# Mutating a nanobody against a bacterial cupin

The target is a bacterial cupin: MNIAVYEFAGEGMQRVFENEKWTVGIKNWKPANDVTGIDCLERHNKTDELFVLVEGACTLVYANEEKNGLVFGAVHMQPNKVYNIPAALWHNTITRKGTKMILIEDSNTSMNNSDILELKEEQIAELRSLA

The starting nanobody, numbered sequentially rather than by an antibody scheme: EVQLVESGGGLVQPGGSLRLSCAASGFTFSKFWMSWVRQAPGKGLEWVATISRKGDSADYVDSVKGRFTISRDNAKKSLYLQMNSLRAEDTAVYYCAKDGDTSFEPDFAYRGQGTLVTVSS

Modelled complex:
């Protein structure tokens, strides 16, 4: 029995390890996560998601639904910290080319318990200003 | 249920052109960013180009910038790659791929059978 090593150097996200409890992904830059490409938020209604910045720059953007619409916020990640996106929080990642992240999530996370919100132009402009 | 069918590959001389097509079904095509990826013989998958949901923004790997153009027709549920000034190093199987959602679906997990492009003298 040997220690397994997983890596992914390509564009975008790959699940590099998965068991019954957790899934580990490597998430690298892709155009849809660039500041110029960001156009949506997502949420996982029953599961948390953890992010670790390994290299590059990532802004974790999020939104809370309030009486008069969405209220946006941001966290500028630093390396060697663990960031928890709690269940049901609208969020996305805004990254620069060269960014590498590790994500960890409950293996029960799927499209069936997740939502995607396509943003309007004014909302996109607001998210870009927070990056 | 997700189906992507690539076509348009073939044998072409260096400096030549080809246009690849991809027919999509089984999902709401206009809701997803779409990509072309390729696999040269004996190598892993390489990202080539990505186009936004509406087709108004695109990005490319540096080695193909200025030579390749990605486009889409949401009414026809079709993705295209115009390849000009082809070089021997462009030889690969080209795949049409649906981009994943940001947090849990892997990128390029859904792709077709591919279409072979061979660039040789």

Every structure here is a computed model, and every binding outcome is a prediction rather than a measurement.

## Step 1: S103→G

Introduced into the binder, S103→G gives a predicted affinity that is roughly conserved. The CDR3 serine hydrogen-bonds to target E42 and E49, whereas glycine only grazes that area, so those bonds seem to add little net benefit. The starting design remains the running best.

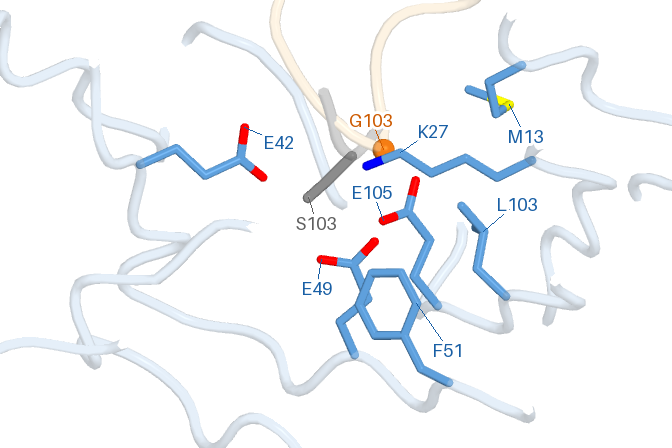
S103→G near target K27, E42, E49 and E105, with the old side chain gray, the new one orange and target residues blue. These views use one predicted model apiece and draw its polar contacts as dashes; only those that persist from model to model count as bonds in the text.

## Step 2: T50→I

Taken on its own, T50→I appears to strongly disfavor binding in the model. The CDR2 threonine rests against target P31, and the isoleucine variant cannot be placed reliably. There may be no room for the extra bulk, and threonine stays.

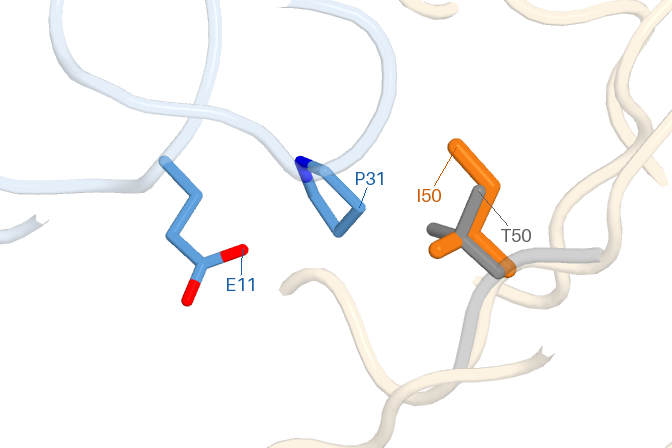
T50→I with target E11 and P31.

## Step 3: W33→Y

The short version for W33→Y: much worse predicted binding. The CDR1 tryptophan covers target P31, A32, G37 and D39 and hydrogen-bonds to D39. Tyrosine yields no convincing complex, perhaps because its smaller ring cannot span that patch, so it is dropped.

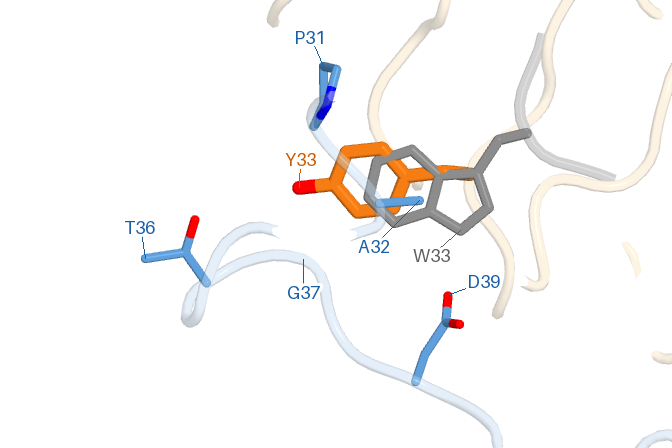
W33→Y with target P31, A32, G37 and D39.

## Step 4: P106→Y

If P106→Y is engineered into this binder, the target is expected to find it a far looser partner. The CDR3 proline leans on target R15, while the variant's placement is uncertain. A large ring may not fit here, and proline is kept.

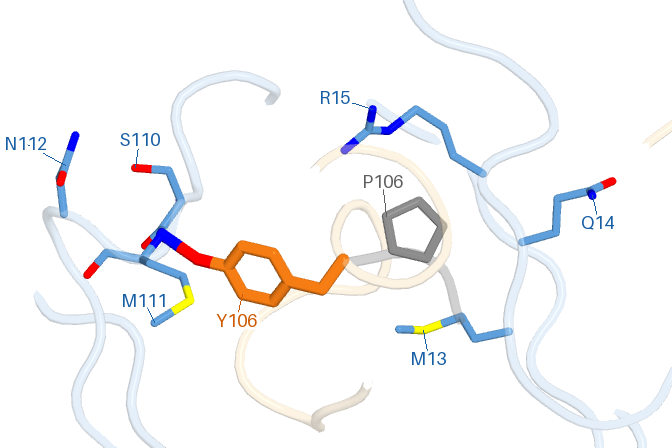
P106→Y with target M13, Q14, R15 and M111.

## Step 5: R53→Y

In the R53→Y variant, the modeled bond with the target is weaker than in the running best. The CDR2 arginine forms a salt bridge with target D39, which tyrosine cannot replace. That loss may be why no dependable binding mode emerges. Arginine stays.

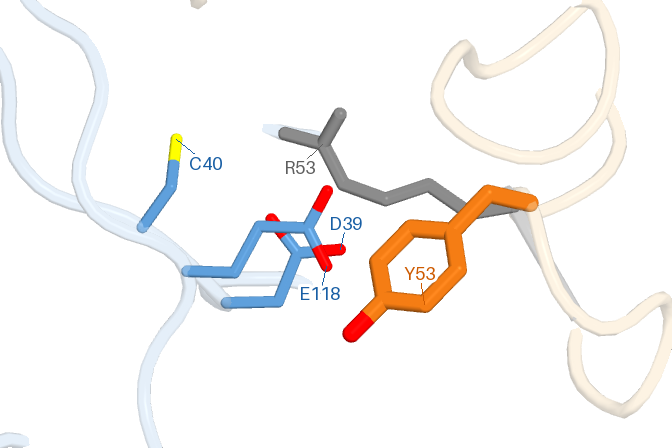
R53→Y laid onto the earlier design's pose, with target D39, C40 and E118.

## Step 6: G100→S

G100→S is predicted to be a wash. Both residues hydrogen-bond to target K30 through the CDR3 backbone, so the small added side chain seems to matter little. It is not carried forward.

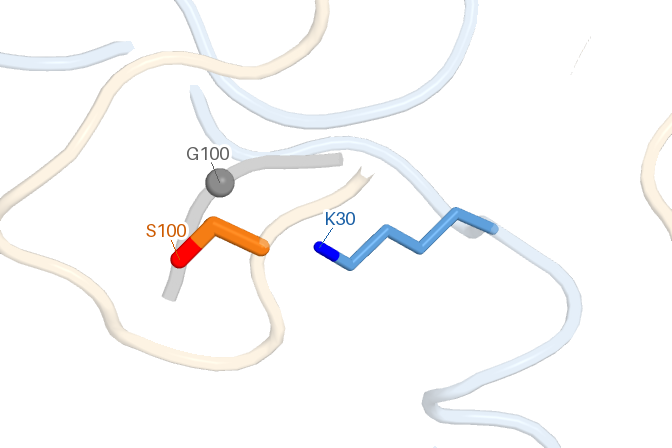
G100→S with target K30.

## Step 7: S103→Y

Introduced into the binder, S103→Y gives a computed affinity that is severely compromised. Serine fits against target E42 and E49, but the tyrosine variant has no trustworthy placement and is discarded. Since glycine is tolerated, crowding is a likelier cause than lost hydrogen bonds.

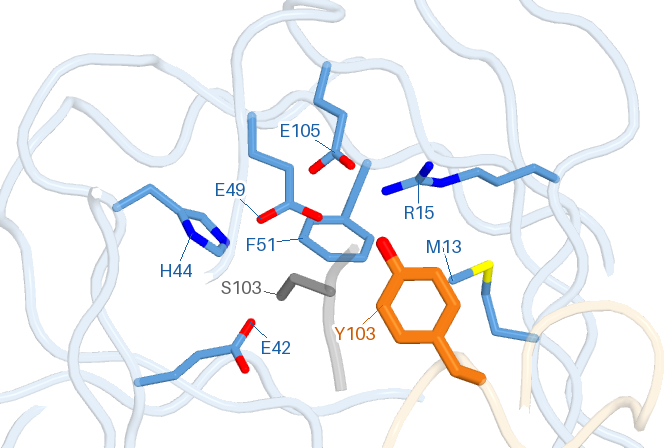
S103→Y laid onto the earlier design's pose, with target E42, H44, E49 and F51.

## Step 8: D107→E

Taken on its own, D107→E is predicted to disfavor binding. The CDR3 aspartate forms a salt bridge with target K30 and grips the backbone of target M13 with both its side chain and its backbone. Glutamate keeps the charge yet leaves the complex uncertain, suggesting that length matters. Aspartate stays.

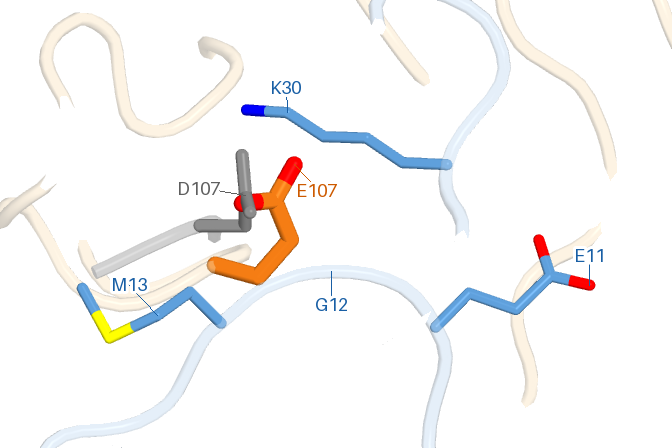
D107→E with target G12, M13 and K30.

## Step 9: S57→Y

The short version for S57→Y: much better predicted binding. The CDR2 serine has no lasting contact, whereas tyrosine lies against target P31, T36 and G37 and hydrogen-bonds to T36. Binder R53 also gains contact with target E118. The ring plausibly covers unused surface while offering a polar tip, and this variant becomes the running best.

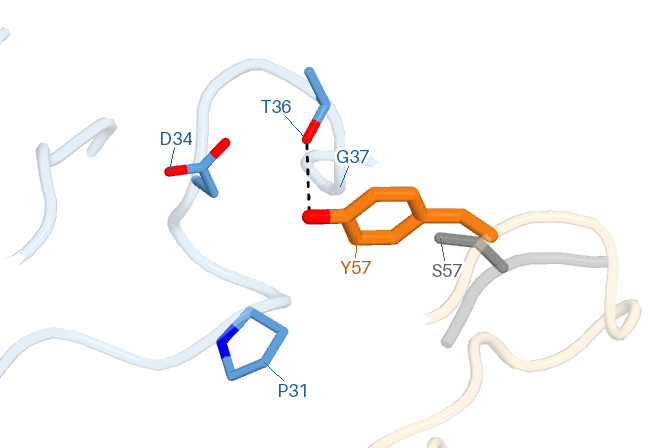
S57→Y with target P31, D34, T36 and G37.

## Step 10: S103→D

With S103→D engineered in, the target is expected to find this binder a tighter partner. In the running best, serine hydrogen-bonds to target E42, H44, E49 and E105. Aspartate keeps the backbone bond to target E42 and hydrogen-bonds to target H44 and H91.

It also puts negative charge near target E42, E49 and E105, which would normally be unfavorable. The histidine bonds may compensate, though the contacts do not fully explain the gain. The mutation is carried forward.

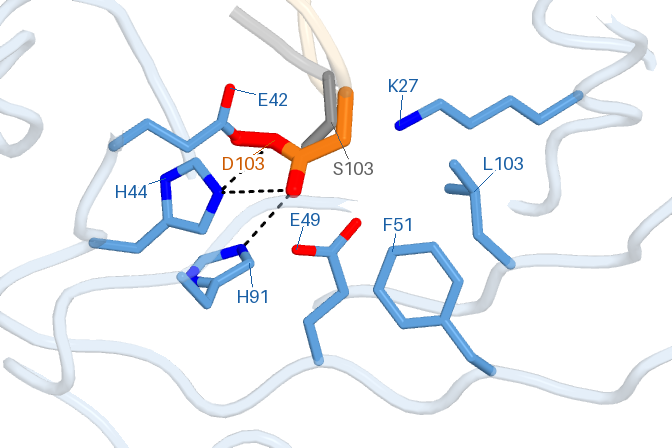
S103→D with target E42, H44, E49 and H91.

## Step 11: K31→N

In the K31→N variant, modeled binding is far weaker than in the running best. The CDR1 lysine only brushes target E118, yet the variant cannot be positioned with confidence. Losing positive charge near an acidic surface could matter, but such slight contact does not explain the size of the drop. Lysine is retained.

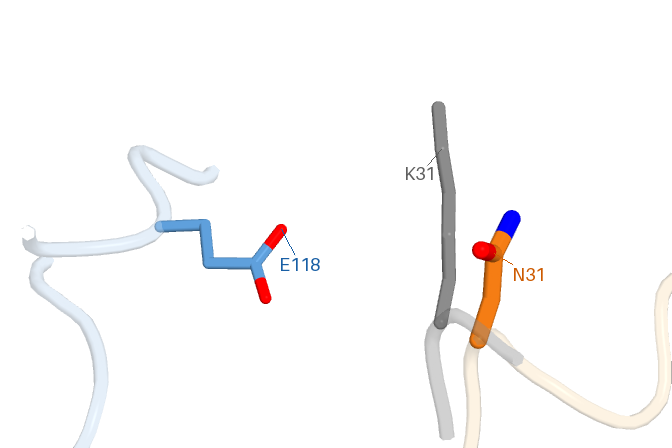
K31→N with target E118.

## Step 12: D101→E/F104→S

D101→E/F104→S is predicted to be an improvement. In CDR3, glutamate touches target M111 and I116 just as aspartate does. Serine keeps the backbone bond to target R15 but trades phenylalanine's packing against target H44, E105, T109, S110 and M111 for hydrogen bonds to H44 and E105. Binder D103 also gains a salt bridge with target K27.

A small hydroxyl side chain may suit this polar site, but neither mutation is tested alone, so the credit belongs to the pair. Both join the running best.

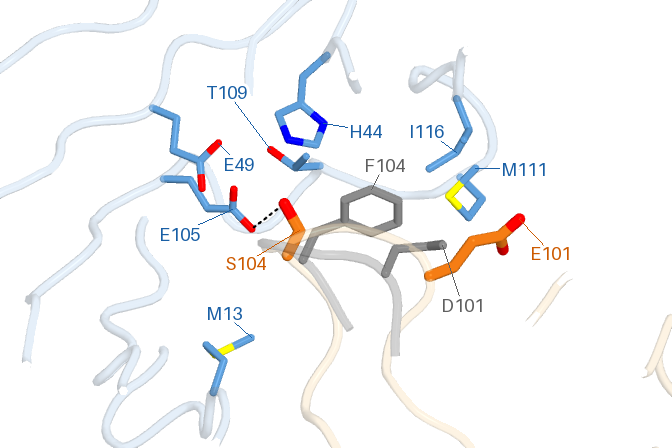
D101→E/F104→S with target H44, E105, M111 and I116.

## Step 13: D56→N

Introduced into the binder, D56→N leaves predicted affinity about where it is. Neither residue at this CDR2 position engages the target consistently, which probably explains the indifference. The running best is unchanged.

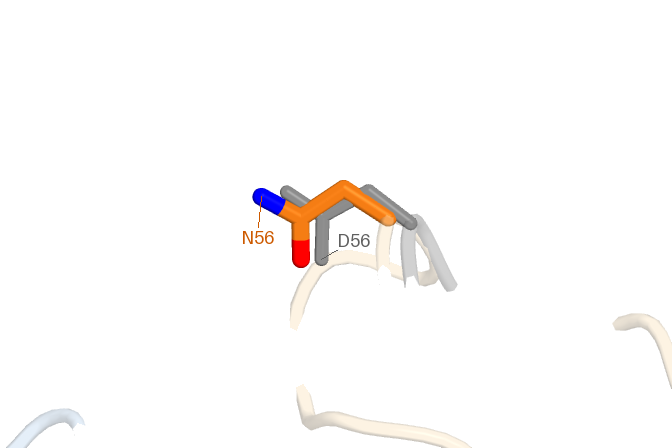
D56→N, with no target residue close enough to draw.

## Step 14: D107→R

Taken on its own, D107→R appears to heavily disfavor binding in the model. Aspartate holds target M13 and K30, while the arginine variant finds no clear binding mode and is dropped. Extra length may again be a problem, now compounded by positive charge facing a lysine.

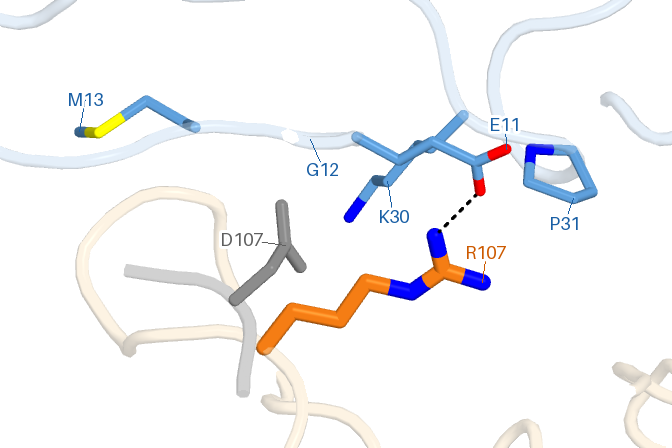
D107→R with target E11, M13 and K30.

## Step 15: P106→D

The short version for P106→D: likely no change in predicted binding. Proline's contact with target R15 gives way to a salt bridge, a hydrogen bond to that residue's backbone and contact with target Q14. Meanwhile, binder S104 loses its bond to target H44, possibly offsetting the gains. Proline stays.

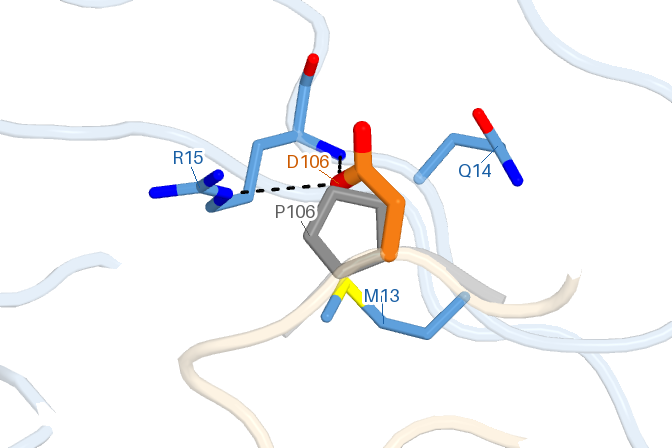
P106→D with target M13, Q14 and R15.

## Step 16: D59→F/G100→D

If D59→F/G100→D is engineered in, the target is expected to find the binder a much looser partner. In CDR2, phenylalanine keeps contact with target P31 and adds W29 and D34, but gives up aspartate's salt bridge with target K97. Binder position 100 goes from skimming target K30 to bonding with it through the backbone.

Binder D103 and S104 gain some packing, but binder Y57 loses its hold on target P31 and T36. The new ring may displace that tyrosine, although neither mutation can be blamed alone. Both are dropped.

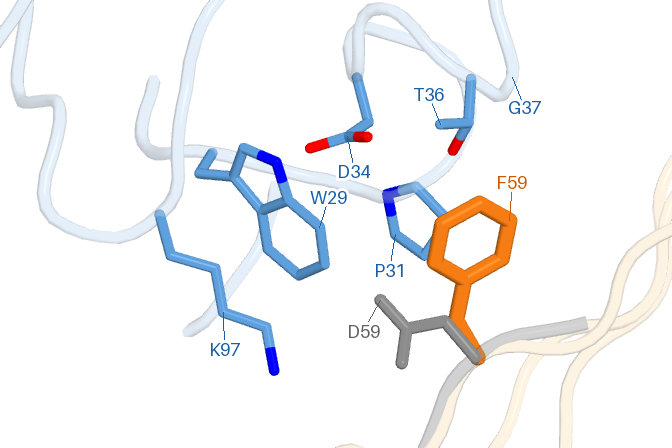
D59→F with target W29, P31, D34, T36 and K97.

## Step 17: R53→F

In the R53→F variant, the computed bond with the target is far weaker than in the running best. Phenylalanine cannot reproduce the salt bridge to target D39, and no reliable complex emerges. Together with the tyrosine result, this suggests that the charge matters. Arginine stays.

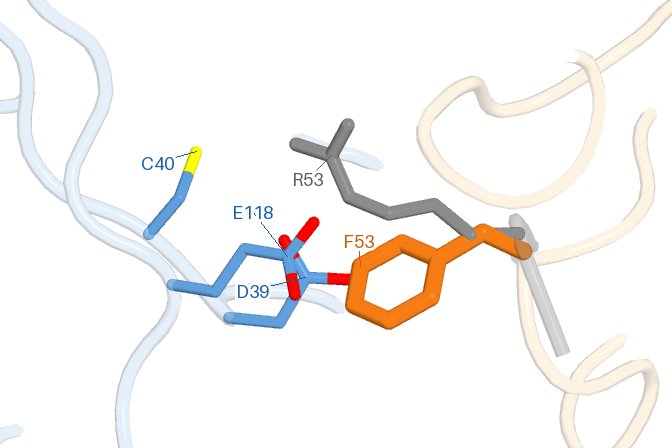
R53→F with target D39, C40 and E118.

## The overall best and what this target wants

The best design carries S57→Y/D101→E/S103→D/F104→S and is predicted to bind far better than the start, with a confidently modeled interface.

Its sequence: EVQLVESGGGLVQPGGSLRLSCAASGFTFSKFWMSWVRQAPGKGLEWVATISRKGDYADYVDSVKGRFTISRDNAKKSLYLQMNSLRAEDTAVYYCAKDGETDSEPDFAYRGQGTLVTVSS

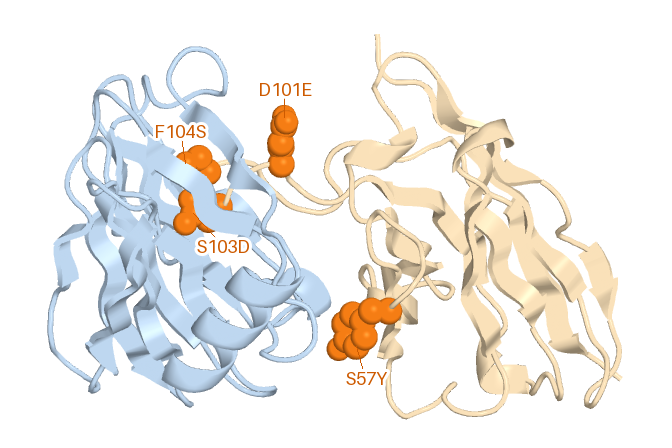
The final complex, with the target pale blue, the binder pale orange and side chains that differ from the start as orange spheres.

Around target P31 and the loop from T36 to D39, the predictions favor aromatic cover from binder W33 and Y57, beside a compact T50. They also favor complementary charges, with binder R53 facing target D39 and the short acidic side chain of binder D107 facing target K30.

At the polar site around target K27, H44 and E105, they favor short polar side chains on the binder: aspartate at 103, and serine at 104 when paired with glutamate at 101. Binder K31 is worth keeping too, though the reason is unclear.

On the binder, the predictions argue against extra bulk at 50, a smaller ring at 33, aromatics at 53, 103 or 106, longer side chains at 107, and the D59→F/G100→D pair. New contacts are best judged by what they cost the rest of the interface.